# Nanobody variants against a Chloroflexota superoxide dismutase

The target was superoxide dismutase from Chloroflexota, possibly a single domain of it.

Target sequence: MKILVMPKPIEGVPREELLQHAAAEIQAVWELYAQGICREFYTRANEPGRVVLMFECASVEAAGEALATLPFAQLHLIDFDVIPLAPFTGLARLFQAPTGEPAGKTQ

Starting nanobody, numbered sequentially rather than by an antibody scheme: QLQLVESGGGLVQAGGSLRLSCTASGSVNTMGWFRQGPGKEREFVAVIRWNDGFTYYVDSVKGRFTISRDNAKNTLYLQMNSLKSEDTAVYYCAAGEGPGKGGWYWGKGTRVTVSS

In silico complex, binder last:
């Protein structure tokens, strides 16, 4: 299951200062990549310093357990929104036969 | 319901020291100190992970403040040395129940005033 992971602000915590000291956090995210749990890493282009992660794991609960191993999460200095994704089934419409033929067109 | 009881605030001269204490009524995963100065937003000061004592400090207090805990008494401490006027604030004890368990639980706060 694809799971979108985005930082969630915690009141009073100085995000900019945490980013300056993020070496251990970055190492821990890399370990999640090595385990096959974190698959993609981004920084939001419109909000510098905000990380976006794409996880591949069995459930939201599994993603939460993996995130709970991160040093700043363990210090309660960072939390996350965990958004499970499903395939966009609307694309299937592109491969269905039309209901009826357009006037003036050959089959 | 988790309750946090703070003590140790007061008036102190610049360069002086104070020790804050906070007792938690139940199990905690992480505890820390935040402060709110006059006309400012509440800001992080220091945090300790309860199980192993790992600490993290905001840069402005590193080398001057020491966070510690006594597991047997379920009590958090903040030793504040070399106090400056900019350390004047209401200091809040805070507790987290663990990752993904929401925000911080807050104490009532204890006032620290540093006079020049």
């Amino acid at each position: 299951m694809k799971i979108l992971v985005m930082p969630k602000p915690i009141e009073g915590v100085p995000r900019e200062e945490l980013l300056q000291h993020a070496a251990a956090e970055i190492q821990a995210v890399w370990e999640l990549y090595a385990q096959g749990i974190c698959r993609e890493f981004y920084t939001r282009a419109n909000e510098p310093g905000r990380v976006v992660l794409m996880f591949e794991c069995a459930s939201v609960e599994a993603a939460g357990e993996a995130l709970a191993t991160l040093p700043f999460a363990q210090l309660h200095l960072i939390d996350f929104d965990v958004i499970p994704l499903a395939p966009f089934t609307g694309l299937a419409r592109l491969f269905q036969a039309p209901t009826g033929e357009p006037a003036g067109k050959t089959q | 319901q988790l309750q946090l009881v703070e003590s140790g605030g007061g008036l102190v001269q610049a360069g002086g020291s104070l020790r804050l204490s906070c007792t938690a009524s139940g199990s905690v995963n992480t505890m820390g100190w935040f402060r709110q100065g006059p006309g400012k937003e509440r800001e992080f000061v220091a945090v300790i992970r309860w199980n192993d004592g790992f600490t993290y400090y905001v840069d402005s207090v590193k080398g001057r403040f020491t966070i510690s805990r006594d597991n047997a008494k379920n009590t958090l401490y903040l030793q504040m040395n070399s106090l400056k006027s900019e350390d004047t604030a209401v200091y809040y004890c805070a507790a987290g129940e663990g990752p993904g368990k929401g925000g911080w639980y807050w104490g009532k706060g204890t006032r620290v005033t540093v006079s020049s």

All structures and effects came from computing and comparing predicted interfaces, and none was measured.

## The CDR3 loop beside target H76

Round 1 applied G96H/G100I/G102R to the starting nanobody, and predicted affinity fell sharply. All three glycines lay in the binder's CDR3 loop. G96 had grazed target H76, G100 had grazed target D79, and G102 had hydrogen bonded to H76 through its backbone. The variant could not be placed reliably, so its contacts were unknown. Glycine allows tight turns and close approaches, which bulky side chains may have prevented, but no single mutation could be blamed. The starting sequence remained the working design.

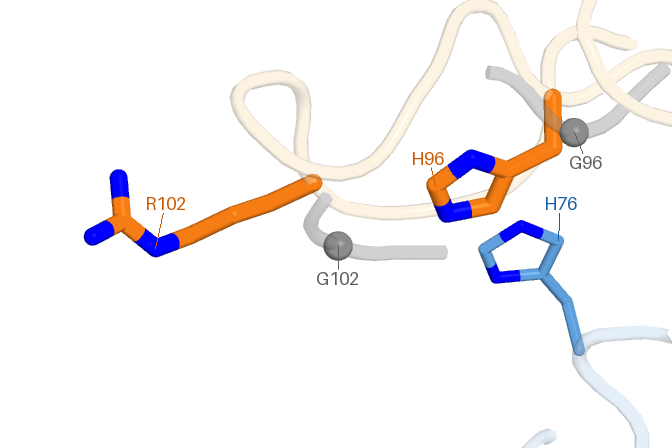
Binder G102R and G96H beside target H76, with old side chains in gray, new ones in orange and target residues in blue. Only one of the repeated predictions is pictured each time, with dashes for its possible hydrogen bonds; some don't hold up in repeat predictions, and the text doesn't count them.

Round 2 tried F54A/G98K/G102A, which was predicted to bind far worse and was dropped. In the working design, F54 in the binder's CDR2 rested against target L75, while binder G98 lay at the edge of target H76 and binder G102 bonded to it. No dependable pose emerged for the variant. Removing the aromatic ring could have uncovered the leucine, and even a methyl group at position 102 could have strained the loop, but this round did not separate those possibilities.

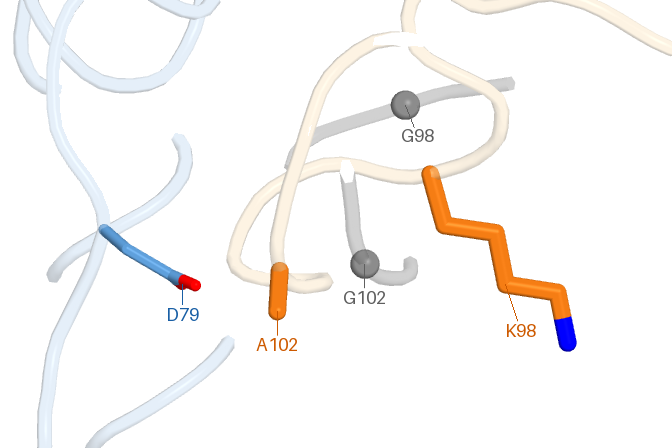
Binder G102A and G98K, shown with target D79.

Round 3 introduced N29Y/G96V/E97P, which underperformed in silico and was set aside. The original residues had offered little direct contact: N29 in the binder's CDR1 skimmed target Q74, binder G96 skimmed target H76, and binder E97 had no consistent partner. The variant's placement was uncertain, so contacts did not explain the loss. A branched valine followed by proline restricts the backbone and may have changed the path of CDR3.

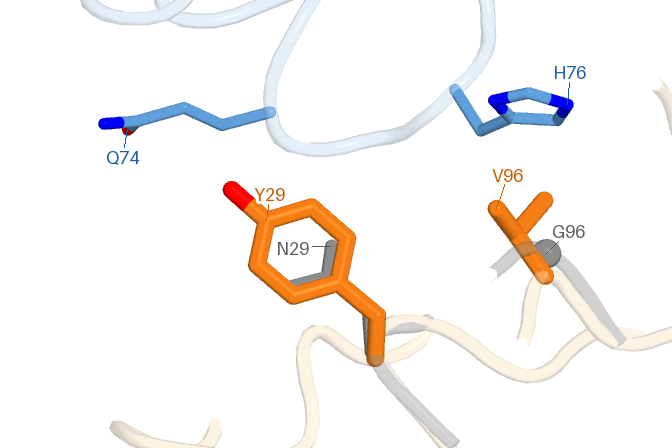
Binder N29Y and G96V overlaid on the earlier pose, with target Q74 and H76.

Round 4 made G98K alone, and predicted affinity rose. Where the glycine had only brushed target H76, binder K98 formed a backbone hydrogen bond to it. Nearby, binder P99 gained packing against target Q74, while binder R49 lost its packing there but kept its hydrogen bond. Because the new bond used the main chain, the lysine may have helped by favoring a suitable loop shape more than by supplying a charge. The result also suggested that G98K by itself had not caused the loss in round 2. This variant became the working design.

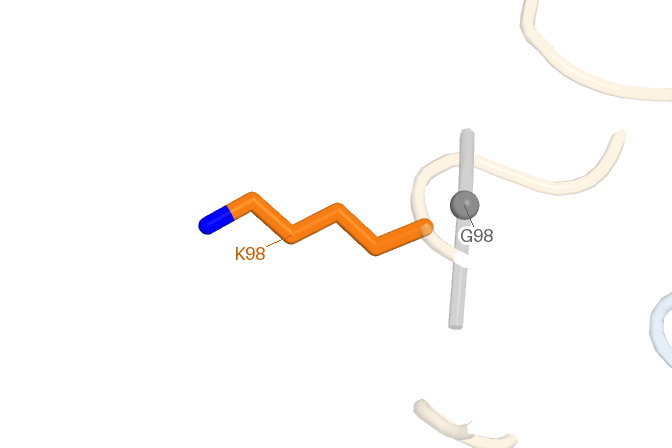
Binder G98K, with no target residue close enough to be drawn.

## CDR2 and target Q74

Round 5 tested R49Q, which was predicted to impair binding severely and was not kept. R49, in the binder's CDR2, had hydrogen bonded to target Q74, and with glutamine there the complex had no trustworthy pose. Glutamine can also form hydrogen bonds, but it is shorter and uncharged, so the reach or charge of arginine probably mattered.

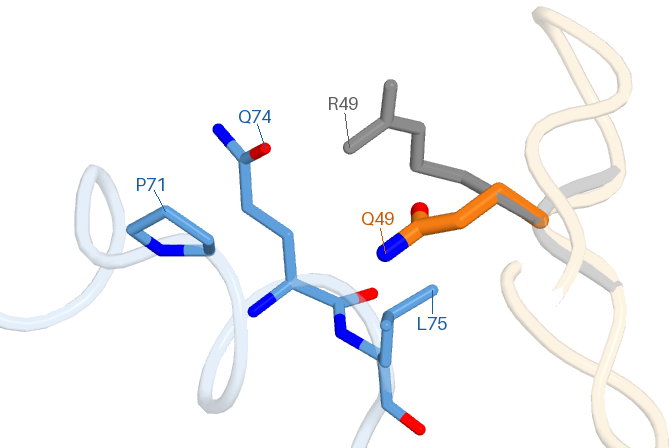
Binder R49Q overlaid on the earlier pose, with target P71, Q74 and L75.

## The tip of CDR3

In round 6, G100K made predicted binding much weaker, and the working design stayed as it was. Binder G100 had made only glancing contact with target A73 and D79. A lysine might have seemed a natural partner for that aspartate, yet the variant found no convincing placement. The neighboring target surface was largely nonpolar and may have been a poor setting for a charged group.

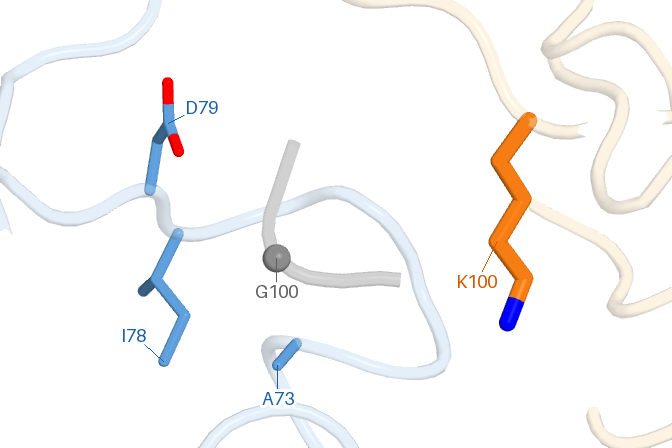
Binder G100K overlaid on the earlier pose, with target A73, I78 and D79.

Round 7 tried G100W, and predicted affinity was essentially unchanged. The tryptophan lay against target V60, G64, L67, F80 and V82, spanning a helix and a strand, and hydrogen bonded to the backbone of G64. Binder R49 regained packing on target Q74 and binder W104 reached target I10, while binder P99 lost its packing on Q74. The contacts did not explain why this broader interface brought no gain. They did show room for a large residue, suggesting that lysine's problem had been chemistry rather than size. G100W was not adopted in this round.

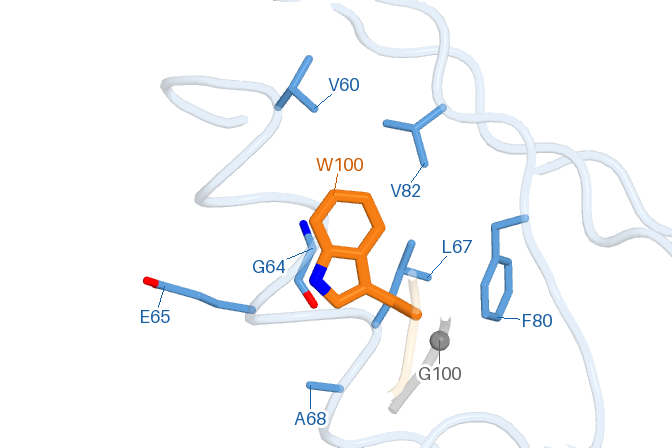
Binder G100W among target V60, G64, E65, L67, A68, F80 and V82.

## The loops around target Q74 to D79

Round 8 combined G96T/K98R/G102A and was predicted to bind far worse than the working design, which still carried only G98K. Binder K98 had supplied a backbone bond to target H76, with binder G96 and G102 lightly touching the same histidine and G102 also near target D79. The new contacts could not be assigned with confidence. Arginine preserved the charge at position 98, making the lost glycines the more plausible cause, though neither was tested alone.

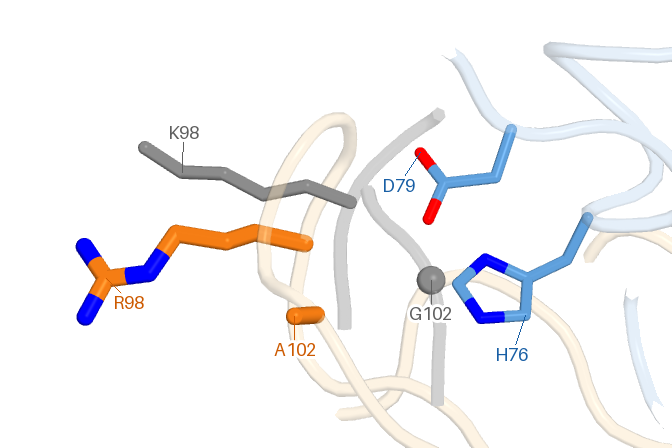
Binder G102A and K98R overlaid on the earlier pose, with target H76 and D79.

With T30L/G96H/W104Y in round 9, predicted affinity fell steeply, and the mutations were discarded. Binder T30 had bonded to the backbone of target Q74 and nestled against L75 and H76. Binder W104 had pressed on target H76 and bonded to its backbone, with binder G96 close by. The variant gave no reliable pose. Leucine lacks threonine's hydroxyl, tyrosine places its donor differently from tryptophan, and histidine adds bulk, so any of them could have disturbed this cluster.

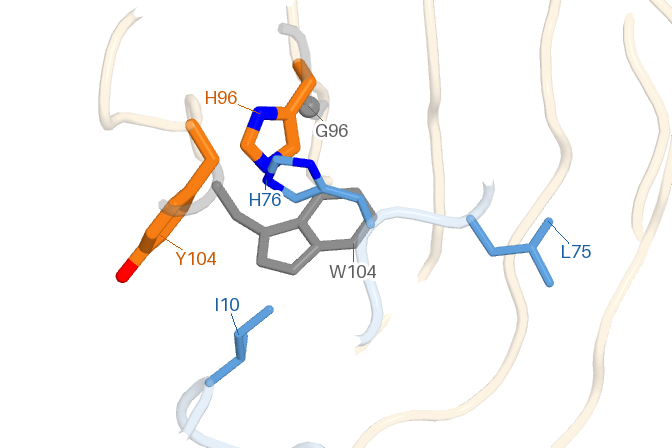
Binder W104Y and G96H overlaid on the earlier pose, with target I10, L75 and H76.

Round 10 brought in N29Y/R49K/G100A, and predicted binding was weaker, so none was retained. Binder Y29 remained as marginal to target Q74 as the asparagine had been. Binder K49 kept the hydrogen bond to Q74 and also packed against it, while binder A100 only skimmed target G64 and D79. These contacts offered no clear reason for the decline. Alanine may have cost the loop some freedom without reaching the nonpolar patch that tryptophan had covered.

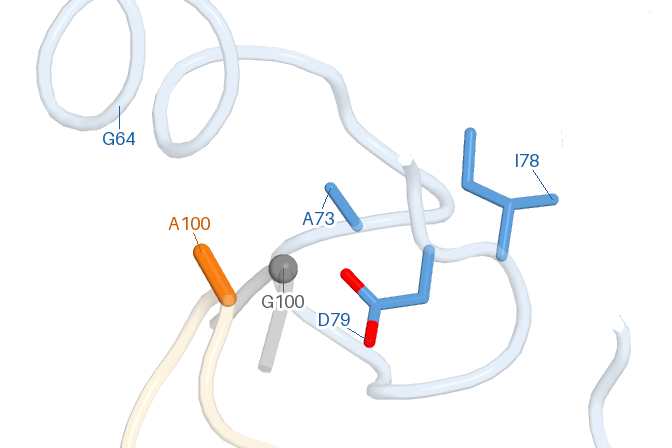
Binder G100A with target G64, A73, I78 and D79.

Round 11 made K101Q, which was predicted to bind about as well as the working design and did not replace it. Binder K101 had been loosely associated with target H76 and D79, whereas Q101 made a backbone hydrogen bond to H76. In exchange, binder G103 lost its backbone bond to that histidine, and binder P99 lost its packing on target Q74. The loop appeared to have traded contacts of similar value.

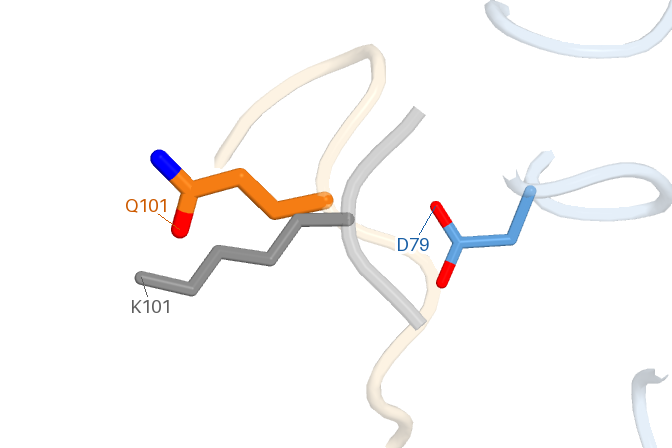
Binder K101Q beside target D79.

Round 12 tested F54A/K101S/G102A, which underperformed badly in silico and was dropped. Binder F54 had leaned on target L75, and binder K101 and G102 had sat at the fringe of target H76 and D79. The variant's binding mode was unresolved. It shared F54A and G102A with round 2, and G102A with round 8, so the alanine at 102 was a recurring suspect, although always in the company of other mutations.

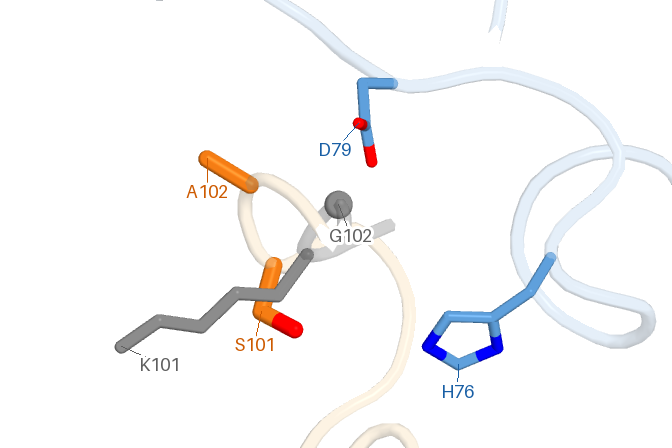
Binder G102A and K101S with target H76 and D79.

## CDR3 and the target's helix and strand

Round 13 applied G96P/G100W/K101Q, and the combination was predicted to improve binding. Binder P96 packed against target H76, which the glycine had only grazed. Binder W100 covered target G64, L67, A68 and V82, and binder Q101 hydrogen bonded to the backbone of target F80. Packing was lost between binder Y56 and target F72, and between binder P99 and target A68 and Q74.

G100W and K101Q had each been neutral alone, so the gain could have come from the proline or from cooperation among the mutations. Position 96 evidently did not require glycine in this setting. All three joined G98K in the working design.

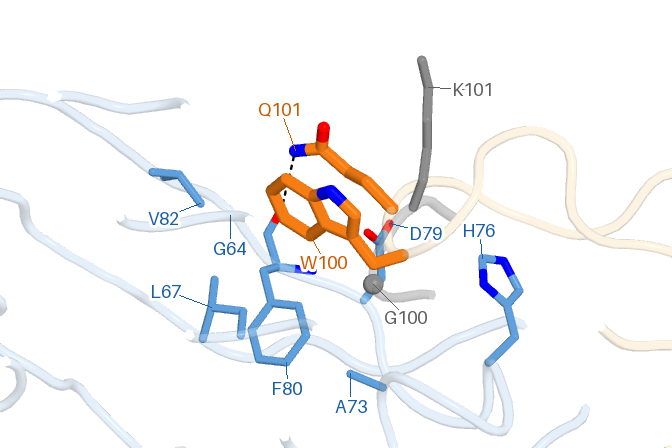
Binder G100W and K101Q with target G64, L67, A73, H76, D79, F80 and V82.

Round 14 made F54T/P96G/Q101K, and predicted binding was stronger. Each mutated position actually lost contact: binder T54 only brushed target L75, G96 eased away from target H76, and K101 gave up the bond to target F80. Binder G102 also lost a backbone bond to target D79. The gains lay elsewhere, as binder T30, R49 and Y56 picked up packing against target H76, Q74 and F72, respectively.

This variant became the working design. It differed from the neutral round 7 variant only by F54T, which pointed to a benefit from threonine when K98 and W100 were present. The smaller side chain may have let neighboring residues settle more closely onto the target.

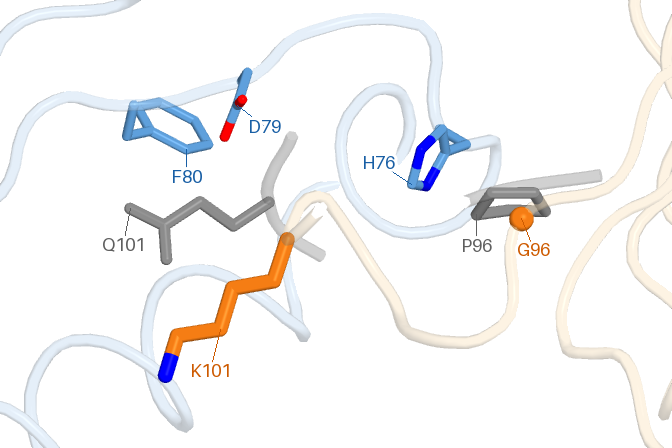
Binder Q101K and P96G with target H76, D79 and F80.

## Binder Y56 and the patch around target L18

Round 15 tried T54W/Y56K/P99K, which was predicted to impair binding greatly and was rejected. Y56, at the end of the binder's CDR2, had sat among target L18, H21, F72 and L77. Binder P99 had rested on target A68, and binder T54 had lain just within reach of target L75. No credible pose was obtained. A lysine in the mostly nonpolar site of Y56 was a likely liability, although added bulk at 54 or loss of the rigid proline could also have contributed.

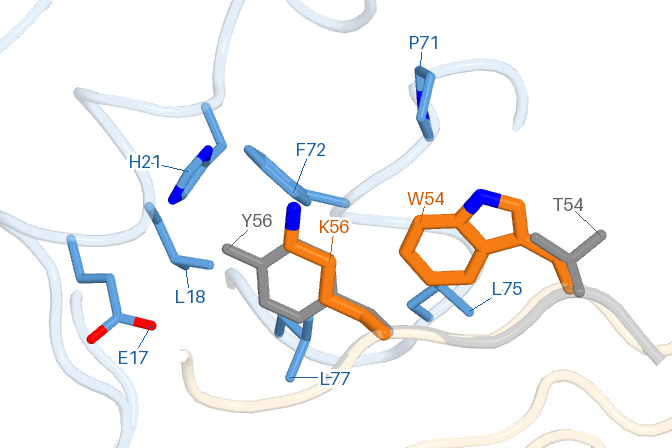
Binder Y56K and T54W overlaid on the earlier pose, with target E17, L18, H21, P71, F72, L75 and L77.

In round 16, R49K/Y56P/P99K lowered predicted affinity by a wide margin, leaving the working design in place. The mutations replaced the binder's arginine at target Q74, its aromatic ring beside target L18 and F72, and its proline at target A68. The resulting complex was too uncertain to read. Proline at 56 could hardly fill the tyrosine's space and may have distorted the strand, but P99K was also shared with round 15 and could not be excluded.

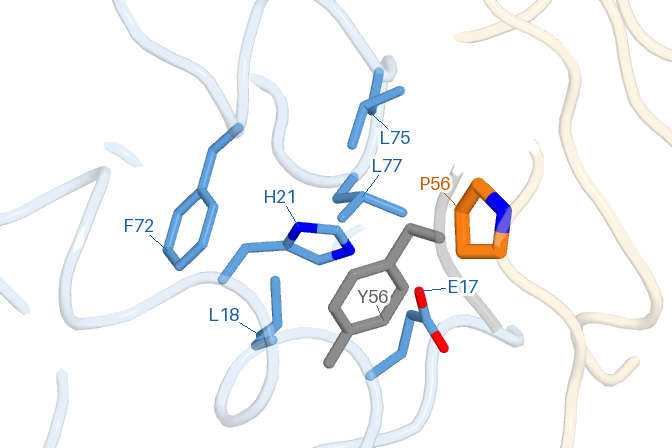
Binder Y56P with target E17, L18, H21, F72, L75 and L77.

Round 17 introduced Y56Q/K101Y/G102R, which was predicted to bind far worse and was not carried forward. Binder Q56 exchanged the tyrosine's packing for hydrogen bonds to target H21 and to both the side chain and backbone of target E17. Binder Y101 reached target V82, whereas the lysine had hovered near target H76 and D79. Binder R102, like the glycine in the working design, had no stable partner.

The pose shifted, and binder T30 lost its bond to the backbone of target Q74, while binder F44 and V47 lost packing on target P14 and L77, respectively. The new polar bonds apparently did not compensate for poorer seating across the interface.

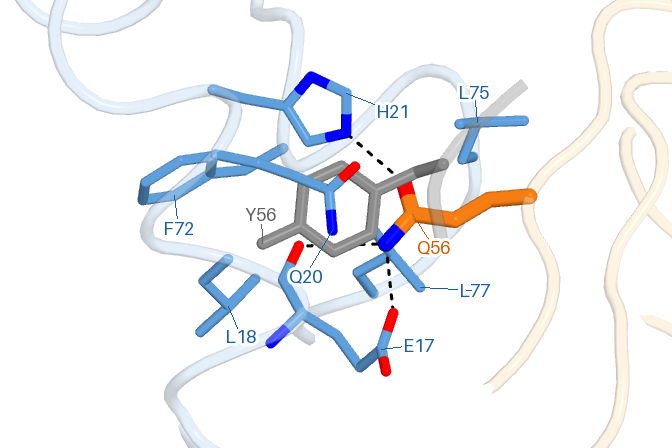
Binder Y56Q with target E17, L18, Q20, H21, F72, L75 and L77.

## The whole interface

The best design was that of round 14, carrying F54T/G98K/G100W. It was predicted to bind far better than the starting nanobody, and its interface was modelled with moderate confidence.

Final sequence: QLQLVESGGGLVQAGGSLRLSCTASGSVNTMGWFRQGPGKEREFVAVIRWNDGTTYYVDSVKGRFTISRDNAKNTLYLQMNSLKSEDTAVYYCAAGEKPWKGGWYWGKGTRVTVSS

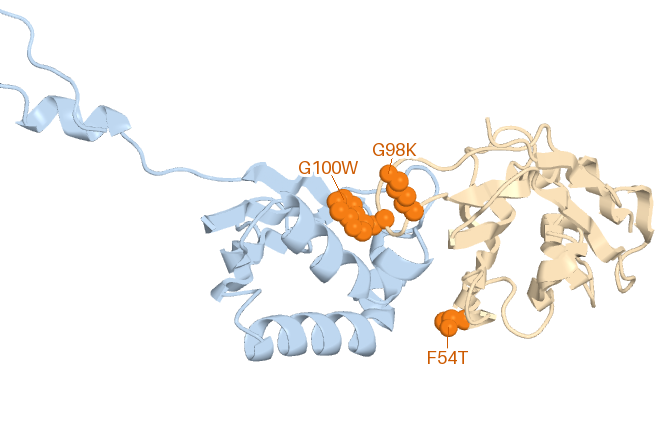
The final complex, with the target in pale blue, the binder in pale orange and the side chains that differ from the start as orange spheres.

The predictions favored a binder that surrounded target Q74 to L77 with hydrogen bonds and nonpolar packing. On the binder, this meant a small hydroxyl side chain at T30, a long, positively charged one at R49, the backbone of K98 and the indole of W104. The aromatic Y56 filled the patch formed by target L18, H21, F72 and L77. Hydrophobic binder residues F34, F44 and V47 together covered target G12 to P14, L75 and L77, while binder D59 met target E17 and H21, though none of these four was varied.

Among the mutations, the predictions favored lysine at binder position 98, and threonine at 54 together with tryptophan at 100, whose ring lay between the target's helix and strand. Positions 96 and 101 allowed some variation, depending on their neighbors. The clearest changes to avoid were R49Q and G100K, each of which sharply weakened predicted binding alone. The predictions also favored keeping binder Y56 and G102, since every variant that replaced either fared far worse, though always alongside other mutations.